The target was a CENP-V/GFA domain-containing protein from Marinomonas piezotolerans, or possibly one domain of it.

Target sequence: MVTASLFNMMFIIYYILLKMKLFINGGFSMSRYQTSCLCGKVQCSFTLPAAAVVQCHCEHCRRMQGSDYSTWVAVNADQFSIDAGAEHIRDYHFNDRSSKSFCSCCGTSVFGVNGKHFAHHKVLPLGVVKNYSSELKPMVQVYTEDKAEWVHLHEDVPIYNPEK

Starting minibinder sequence: MAEEVAEIGRLLIRLAKIFAMWQSYKGNPEKMPERERLRQEMNALIDELLERIERVMEEIIRNQ

Predicted complex (target, then binder):
């Protein structure tokens, strides 16, 4: 009787902990996002949770992507995979901690490394993700002092302007 | 067994405290790195709890 009650209590706690683990890891631990360069030769994938999804207005990111702003998905390197076309990937090193990786065939930036803010992570341009969802919605808008005059910020997304 | 159940209780209290802190940082950009660290700590705690609970459940079955 008492041991049966203890077993039932332990089983309930065990079940709750499994659900809690799913919740804190975004409930999408089995979801896999596919990415591709424009020509399709380089394909990568990643899983959630992201450490951050960042809408960046800094001049560096604008030049790097050729855009008035860009959105980046930061995931731990263990959550990221190059699935095809590794032989077509070329790197450009901005410095000893940061780089971009792009397709040599079409020029698309497919991922990068930002050792200053995201050590041991890959940063992916949101635009290369094939299967969008609201799970990839920006969590923060950064470096808004460099924002293009015509761009309007999202009112429901926090602004955080760290030191460059 | 009583010692193991007591340790599970202590770890559950610690997990609850970390969870509350992790939730309180939701949507705070300045706290994003700390929130990620708390998530990793919660994962480690949950794994330890699951293992300890499995041992208790196995002991109960073995002693039937």
């Amino acid at each position: 009787m008492v041991t049966a009650s203890l077993f039932n209590m332990m089983f309930i706690i065990y079940y709750i902990l499994l659900k809690m683990k799913l919740f804190i890891n975004g409930g999408f631990s089995m979801s896999r996002y596919q990415t591709s360069c424009l020509c399709g030769k380089v394909q990568c994938s990643f899983t959630l949770p992201a450490a951050a999804v960042v809408q960046c207005h800094c001049e560096h990111c604008r030049r790097m992507q050729g855009s008035d702003y860009s959105t980046w998905v930061a995931v731990n390197a263990d959550q990221f995979s190059i699935d095809a076309g590794a032989e077509h990937i070329r790197d450009y090193h901005f410095n000893d901690r940061s780089s971009k990786s792009f397709c040599s065939c079409c020029g698309t930036s497919v991922f990068g490394v930002n050792g200053k803010h995201f050590a041991h992570h890959k940063v992916l341009p949101l635009g290369v993700v094939k299967n969008y969802s609201s799970e990839l919605k920006p969590m923060v808008q950064v470096y808004t002092e460099d924002k293009a005059e015509w761009v309007h910020l999202h009112e429901d997304v926090p602004i955080y302007n760290p030191e460059k | 067994m009583a010692e193991e159940v007591a340790e599970i209780g202590r770890l559950l209290i610690r997990l609850a405290k970390i969870f509350a802190m992790w939730q309180s940082y939701k949507g705070n950009p300045e706290k994003m790195p700390e929130r990620e660290r708390l998530r990793q700590e919660m994962n480690a705690l949950i794994d330890e709890l699951l293992e300890r609970i499995e041992r208790v459940m196995e002991e109960i079955i073995r002693n039937q």

Nothing here was measured at the bench: every structure and every effect on binding came from a model.

We began with M42R, in the binder's second helix. Its predicted effect on binding was a large reduction relative to the template, meaning the best design so far. The methionine had rested against target I24, and the arginine still did, but in the binder's first helix L15 lost target M20, and F19 lost target F23 and I24. A charged group probably sat poorly in this greasy cluster and unsettled its neighbours.

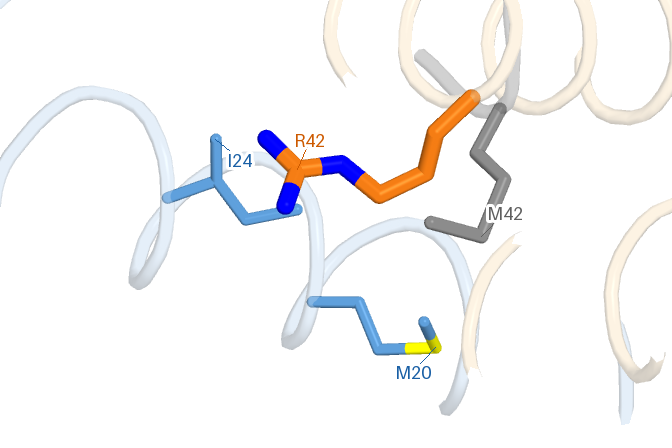
M42R beside target M20 and I24, with the old side chain in gray, the new one in orange and the target's residues in blue. Each close-up shows one of several predicted models, with close polar atoms joined by dashes; the text follows the consensus of the predictions, so the two can differ.

With M32V, also in the second helix, affinity was expected to stay about where it was. The methionine had touched target M139, whereas the shorter, branched valine met target F118. One hydrophobic contact seemed to serve as well as the other, and the template kept its methionine.

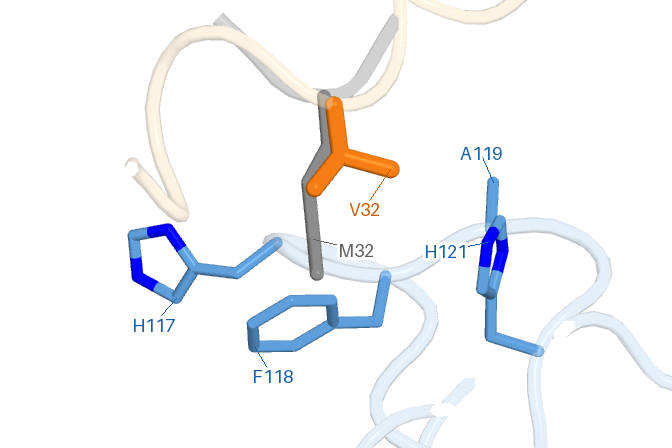
M32V near target H117, F118, A119 and H121, with the old binder laid onto the new pose.

The W22L mutant was predicted to bind less avidly than the template. From the first helix, the tryptophan had covered target F23 and I24, while leucine found no lasting partner. Binder M42 picked up target M20, but binder F19 let go of it. Being hydrophobic was apparently not enough here without the reach of the broad indole ring, so W22 stayed.

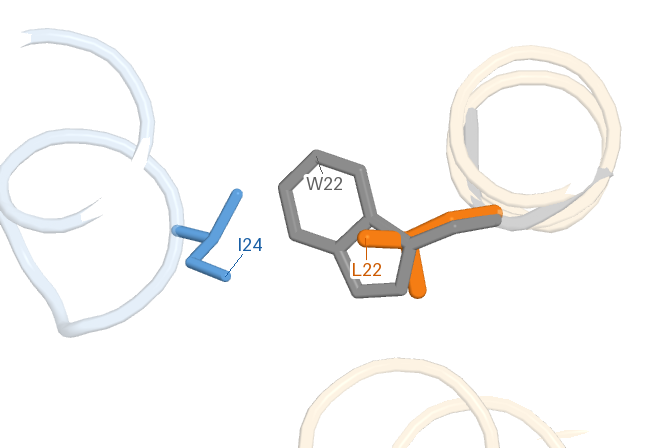
W22L beside target I24, with the old binder laid onto the new pose.

The M57L mutant brought no real gain or loss in modelled binding. Near the end of the second helix, methionine had lain against target F7, M10, F11 and Y14, and leucine retained only F7 and M10. Those may have been the contacts that mattered most, but with nothing gained, the replacement was not adopted.

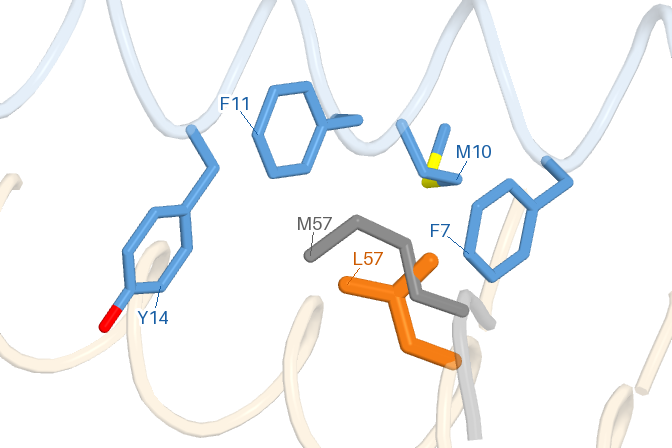
M57L among target F7, M10, F11 and Y14.

The computed effect of L15R on binding, judged against the template, was an improvement. In the first helix, leucine had leaned on target M20; arginine instead made a hydrogen bond to the backbone of target A51. The binder also shifted, bringing its V5 against target P158, its R10 against Y160 and its L12 against L17. Arginine is a long hydrogen-bond donor, well suited to reaching a backbone carbonyl, and it may have anchored this new placement. The mutant became the template.

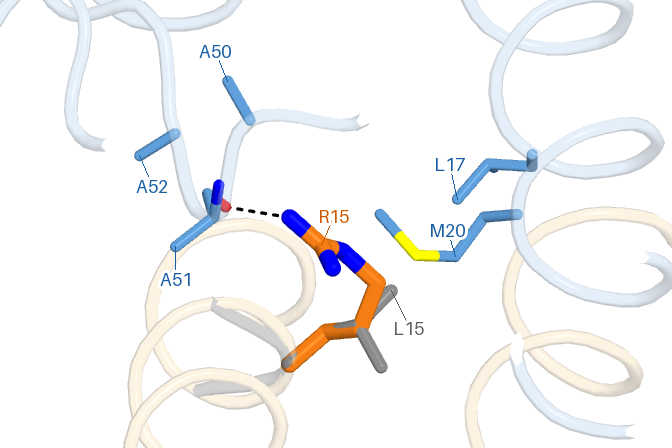
L15R with target L17, M20, A50, A51 and A52, the old binder laid onto the new pose.

With K26Y, in the loop between the binder's helices, predicted affinity fell sharply. The lysine had only grazed target D78, and the tyrosine settled against target M139. The pose moved, separating binder V5, R10 and L12 from target P158, Y160 and V140, respectively. The ring's new contact probably came at the expense of the first helix's seating, and it also removed a positive charge near an aspartate. We kept the lysine.

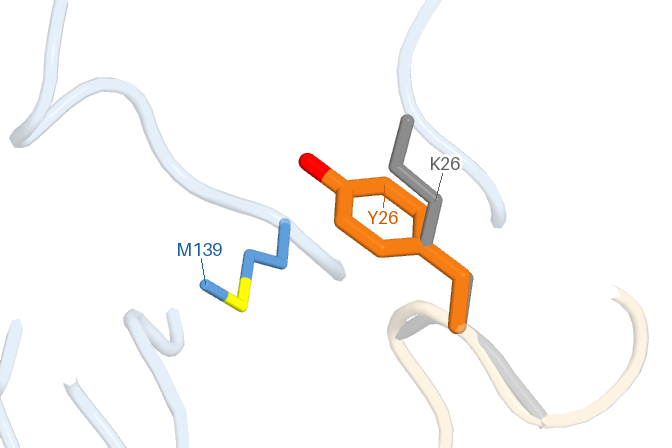
K26Y beside target M139, with the old binder laid onto the new pose.

According to the model, the I46V mutant should have bound about as avidly as the template. In the middle of the second helix, isoleucine had touched target L17, M20 and K21. Valine, smaller by one carbon, gave up M20 and held the rest. That small loss of bulk appeared tolerable but offered no advantage, so I46 remained.

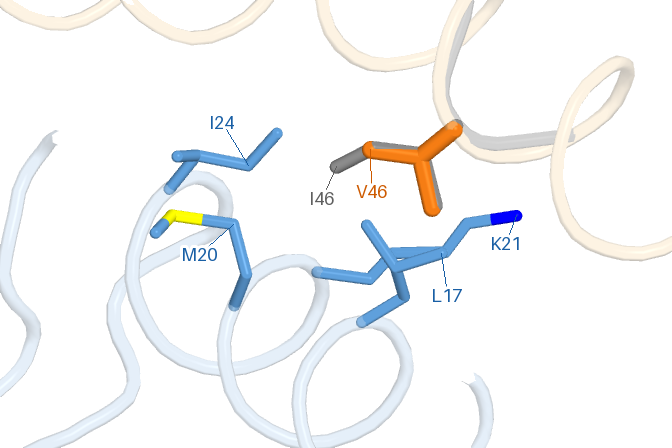
I46V with target L17, M20, K21 and I24.

The N43D mutant was dropped, with far weaker predicted binding. This second-helix asparagine had formed a hydrogen bond to target N25. Aspartate kept that bond and added a salt bridge to target K21, although binder A16 came away from target A52. The contacts did not readily explain so large a loss. One possibility was the cost of placing another negative charge near binder D47, which already paired with that lysine.

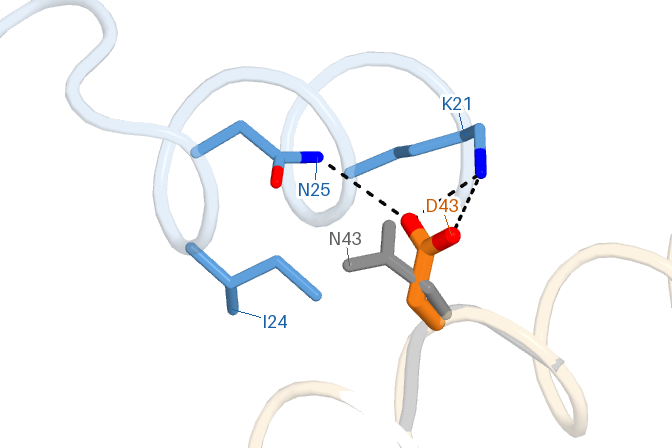
N43D with target K21, I24 and N25.

The effect of Q23L on modelled binding was a steep reduction. Late in the first helix, glutamine had lain against target N76 and made a hydrogen bond to target Q79. Leucine held neither, and the more distant contacts of binder V5, R10 and L12 with target P158, Y160 and V140 disappeared as well. This polar patch seemed to need a hydrogen-bonding partner, which leucine could not be, and the template was unchanged.

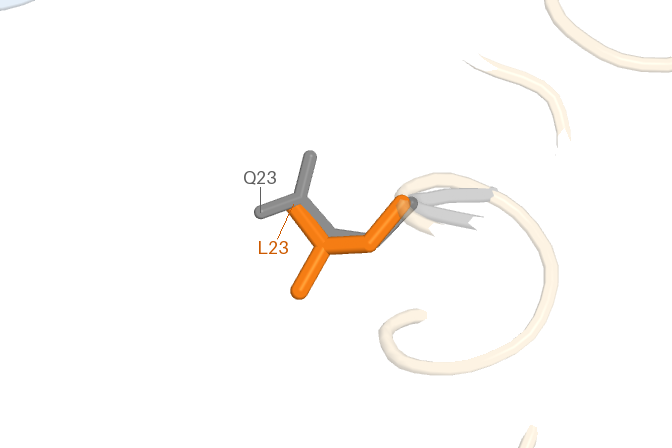
Q23L, with the old binder laid onto the new pose and no target residue near enough to draw.

With D47Y, affinity for the target was expected to decrease. The aspartate, in the second helix, had formed a salt bridge with target K21, while tyrosine made no consistent contact with the target. Losing the charge pair with nothing in return was the likely cost, and we left this replacement behind.

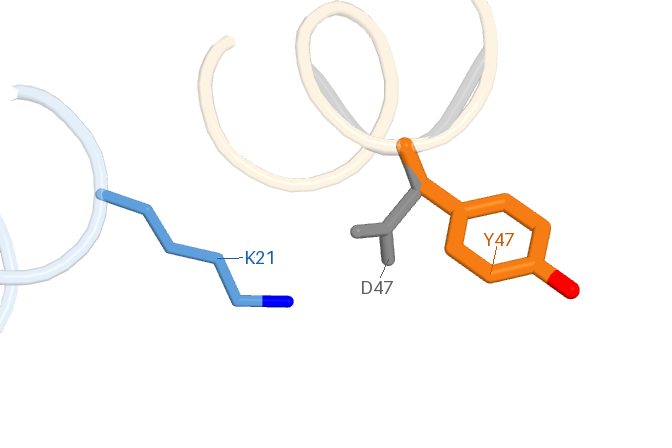
D47Y beside target K21.

The I13N mutant was predicted to bind far less avidly than the template. From the first helix, isoleucine had nestled against target V140, V142 and Y160. Asparagine engaged none of them, the binder moved, and its V5, R10 and L12 again parted from target P158, Y160 and V140. A small polar amide was presumably a poor match for two valines and an aromatic ring, so I13 stayed.

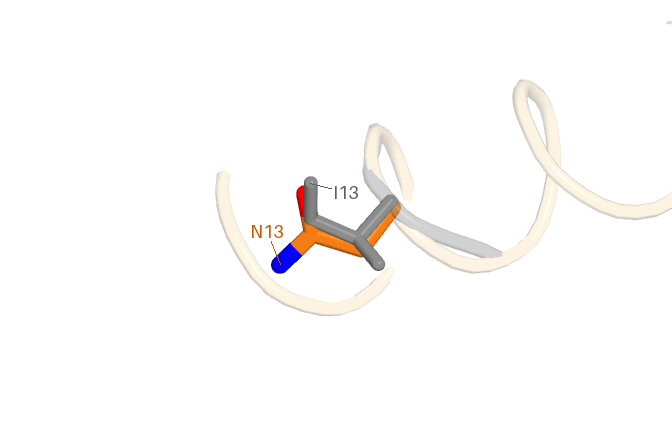
I13N, with the old binder laid onto the new pose and no target residue within drawing range.

The D47E mutant was a keeper, computed to bind the target better than the template. Glutamate made the same salt bridge to target K21 that aspartate had, so the contacts alone did not account for the gain. The extra methylene may have let the carboxylate meet the lysine more comfortably, and glutamate generally suits a helix better than aspartate. The new template carried both L15R and D47E.

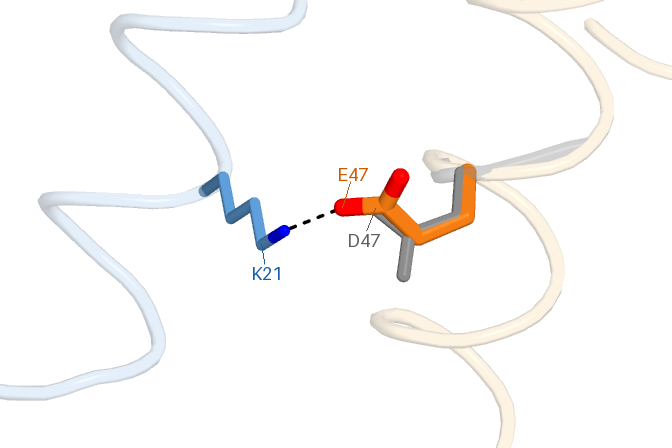
D47E beside target K21.

Judged against that template, the predicted effect of E54L was a large reduction in binding. In the second helix, glutamate had both lain along target Y14 and formed a hydrogen bond with it. Leucine scarcely brushed the tyrosine, and a new contact between binder F19 and target A50 did not compensate. The tyrosine's hydroxyl probably called for a polar partner, and E54 was retained.

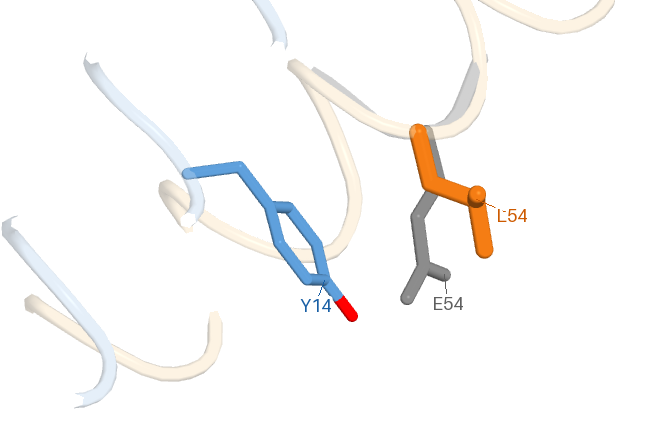
E54L beside target Y14.

With S24A, at the end of the first helix, modelled affinity dropped a long way. Serine and alanine both touched target H120, so the contacts left this result unexplained. The hydroxyl might have supported the local polar environment or the turn out of the helix, but that was conjecture. We kept the serine.

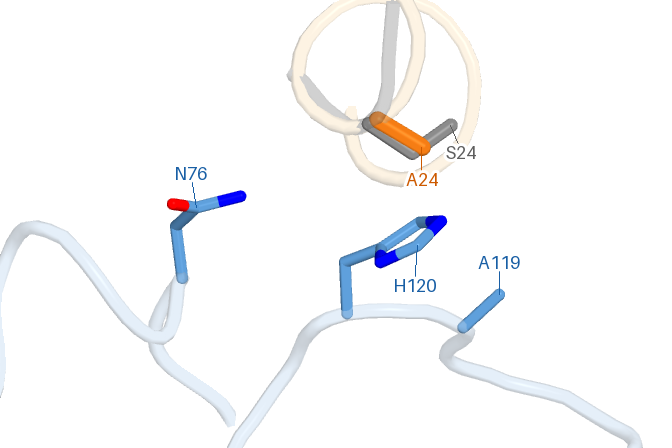
S24A with target N76, A119 and H120.

The R15E mutant was expected to bind much less avidly than the template. Arginine's hydrogen bond to the backbone of target A51 was lost, and glutamate lay against target M20, as the original leucine had. The pose shifted, and binder V5, R10 and L12 lost target P158, Y160 and V140. Neither leucine nor a charged glutamate side chain can donate a hydrogen bond to a carbonyl, which supported the idea that arginine helped as a donor. It stayed in place.

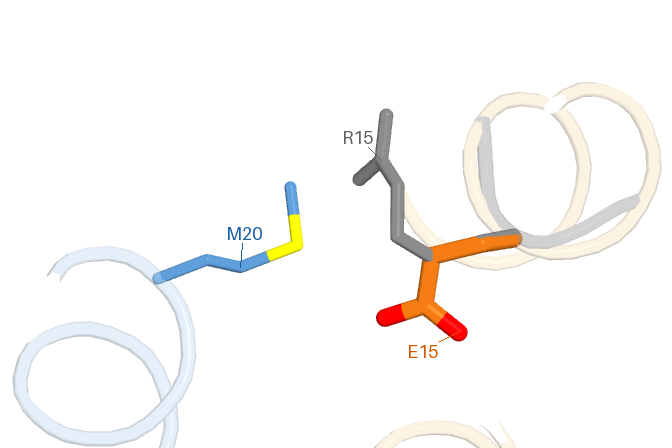
R15E beside target M20, with the old binder laid onto the new pose.

The A20L mutant was set aside, its predicted binding far worse than the template's. This first-helix alanine had fitted against target F118 and H121, yet the larger leucine made no stable contact at all. The binder was displaced: its P29 met target V140 and Y160, as in the starting design, while its V5, R10 and L12 lost their hold on target P158, Y160 and V140. There was probably room for little more than a methyl group.

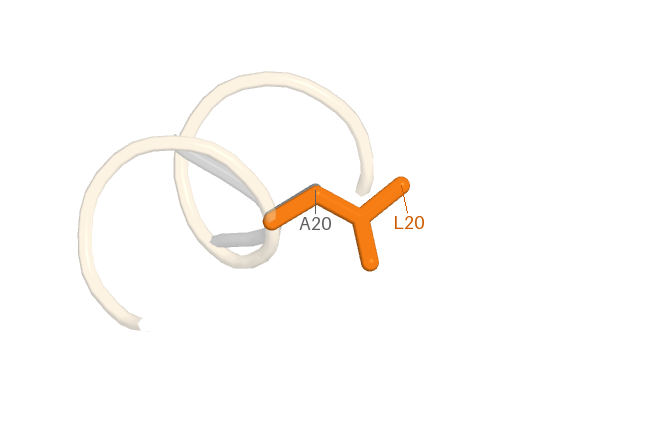
A20L, with the old binder laid onto the new pose and no target residue close enough to show.

The best design overall was therefore L15R/D47E. It was predicted to bind far better than the starting design, and its interface was modelled with confidence.

Final minibinder sequence: MAEEVAEIGRLLIRRAKIFAMWQSYKGNPEKMPERERLRQEMNALIEELLERIERVMEEIIRNQ

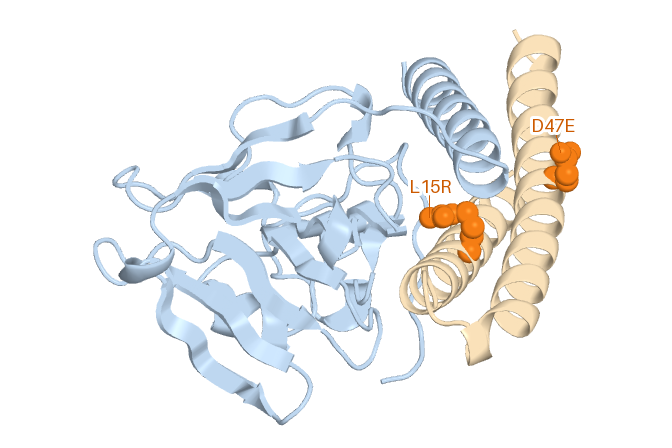
The whole final complex, with the target in pale blue, the binder in pale orange and the side chains that differ from the start as orange spheres.

So what did this target want? The predictions favored a hydrophobic face along the target's helical stretch from L6 to I24, supplied largely by binder I46, L49, L50, I53, V56, M57, I60 and I61, with some tolerance for valine at 46 and leucine at 57. Around target F23 and I24, where binder F19 also sat, they favored a large aromatic at binder position 22 and methionine over a charged arginine at 42. The polar partners along the second helix were more particular: neutral asparagine at 43 for target N25, an acid at 47 for target K21, preferably glutamate, and glutamate at 54 for target Y14.

On the binder's first helix, the predictions favored arginine at 15 for the backbone of target A51, hydrophobic isoleucine at 13 for target V140, V142 and Y160, and a small alanine at 20 against target F118 and H121. They also favored glutamine at 23 for target Q79, serine at 24 beside target H120, and lysine in the loop at 26, which formed a salt bridge with target D78 in the final model. The things to avoid were added bulk at 20 or 26, negative charge at 15 or 43, a polar group at 13, and leucine in place of the hydrogen-bonding side chains at 23 and 54. A new local contact was no guarantee of better predicted binding, especially when the first helix lost its seat against target V140, P158 and Y160.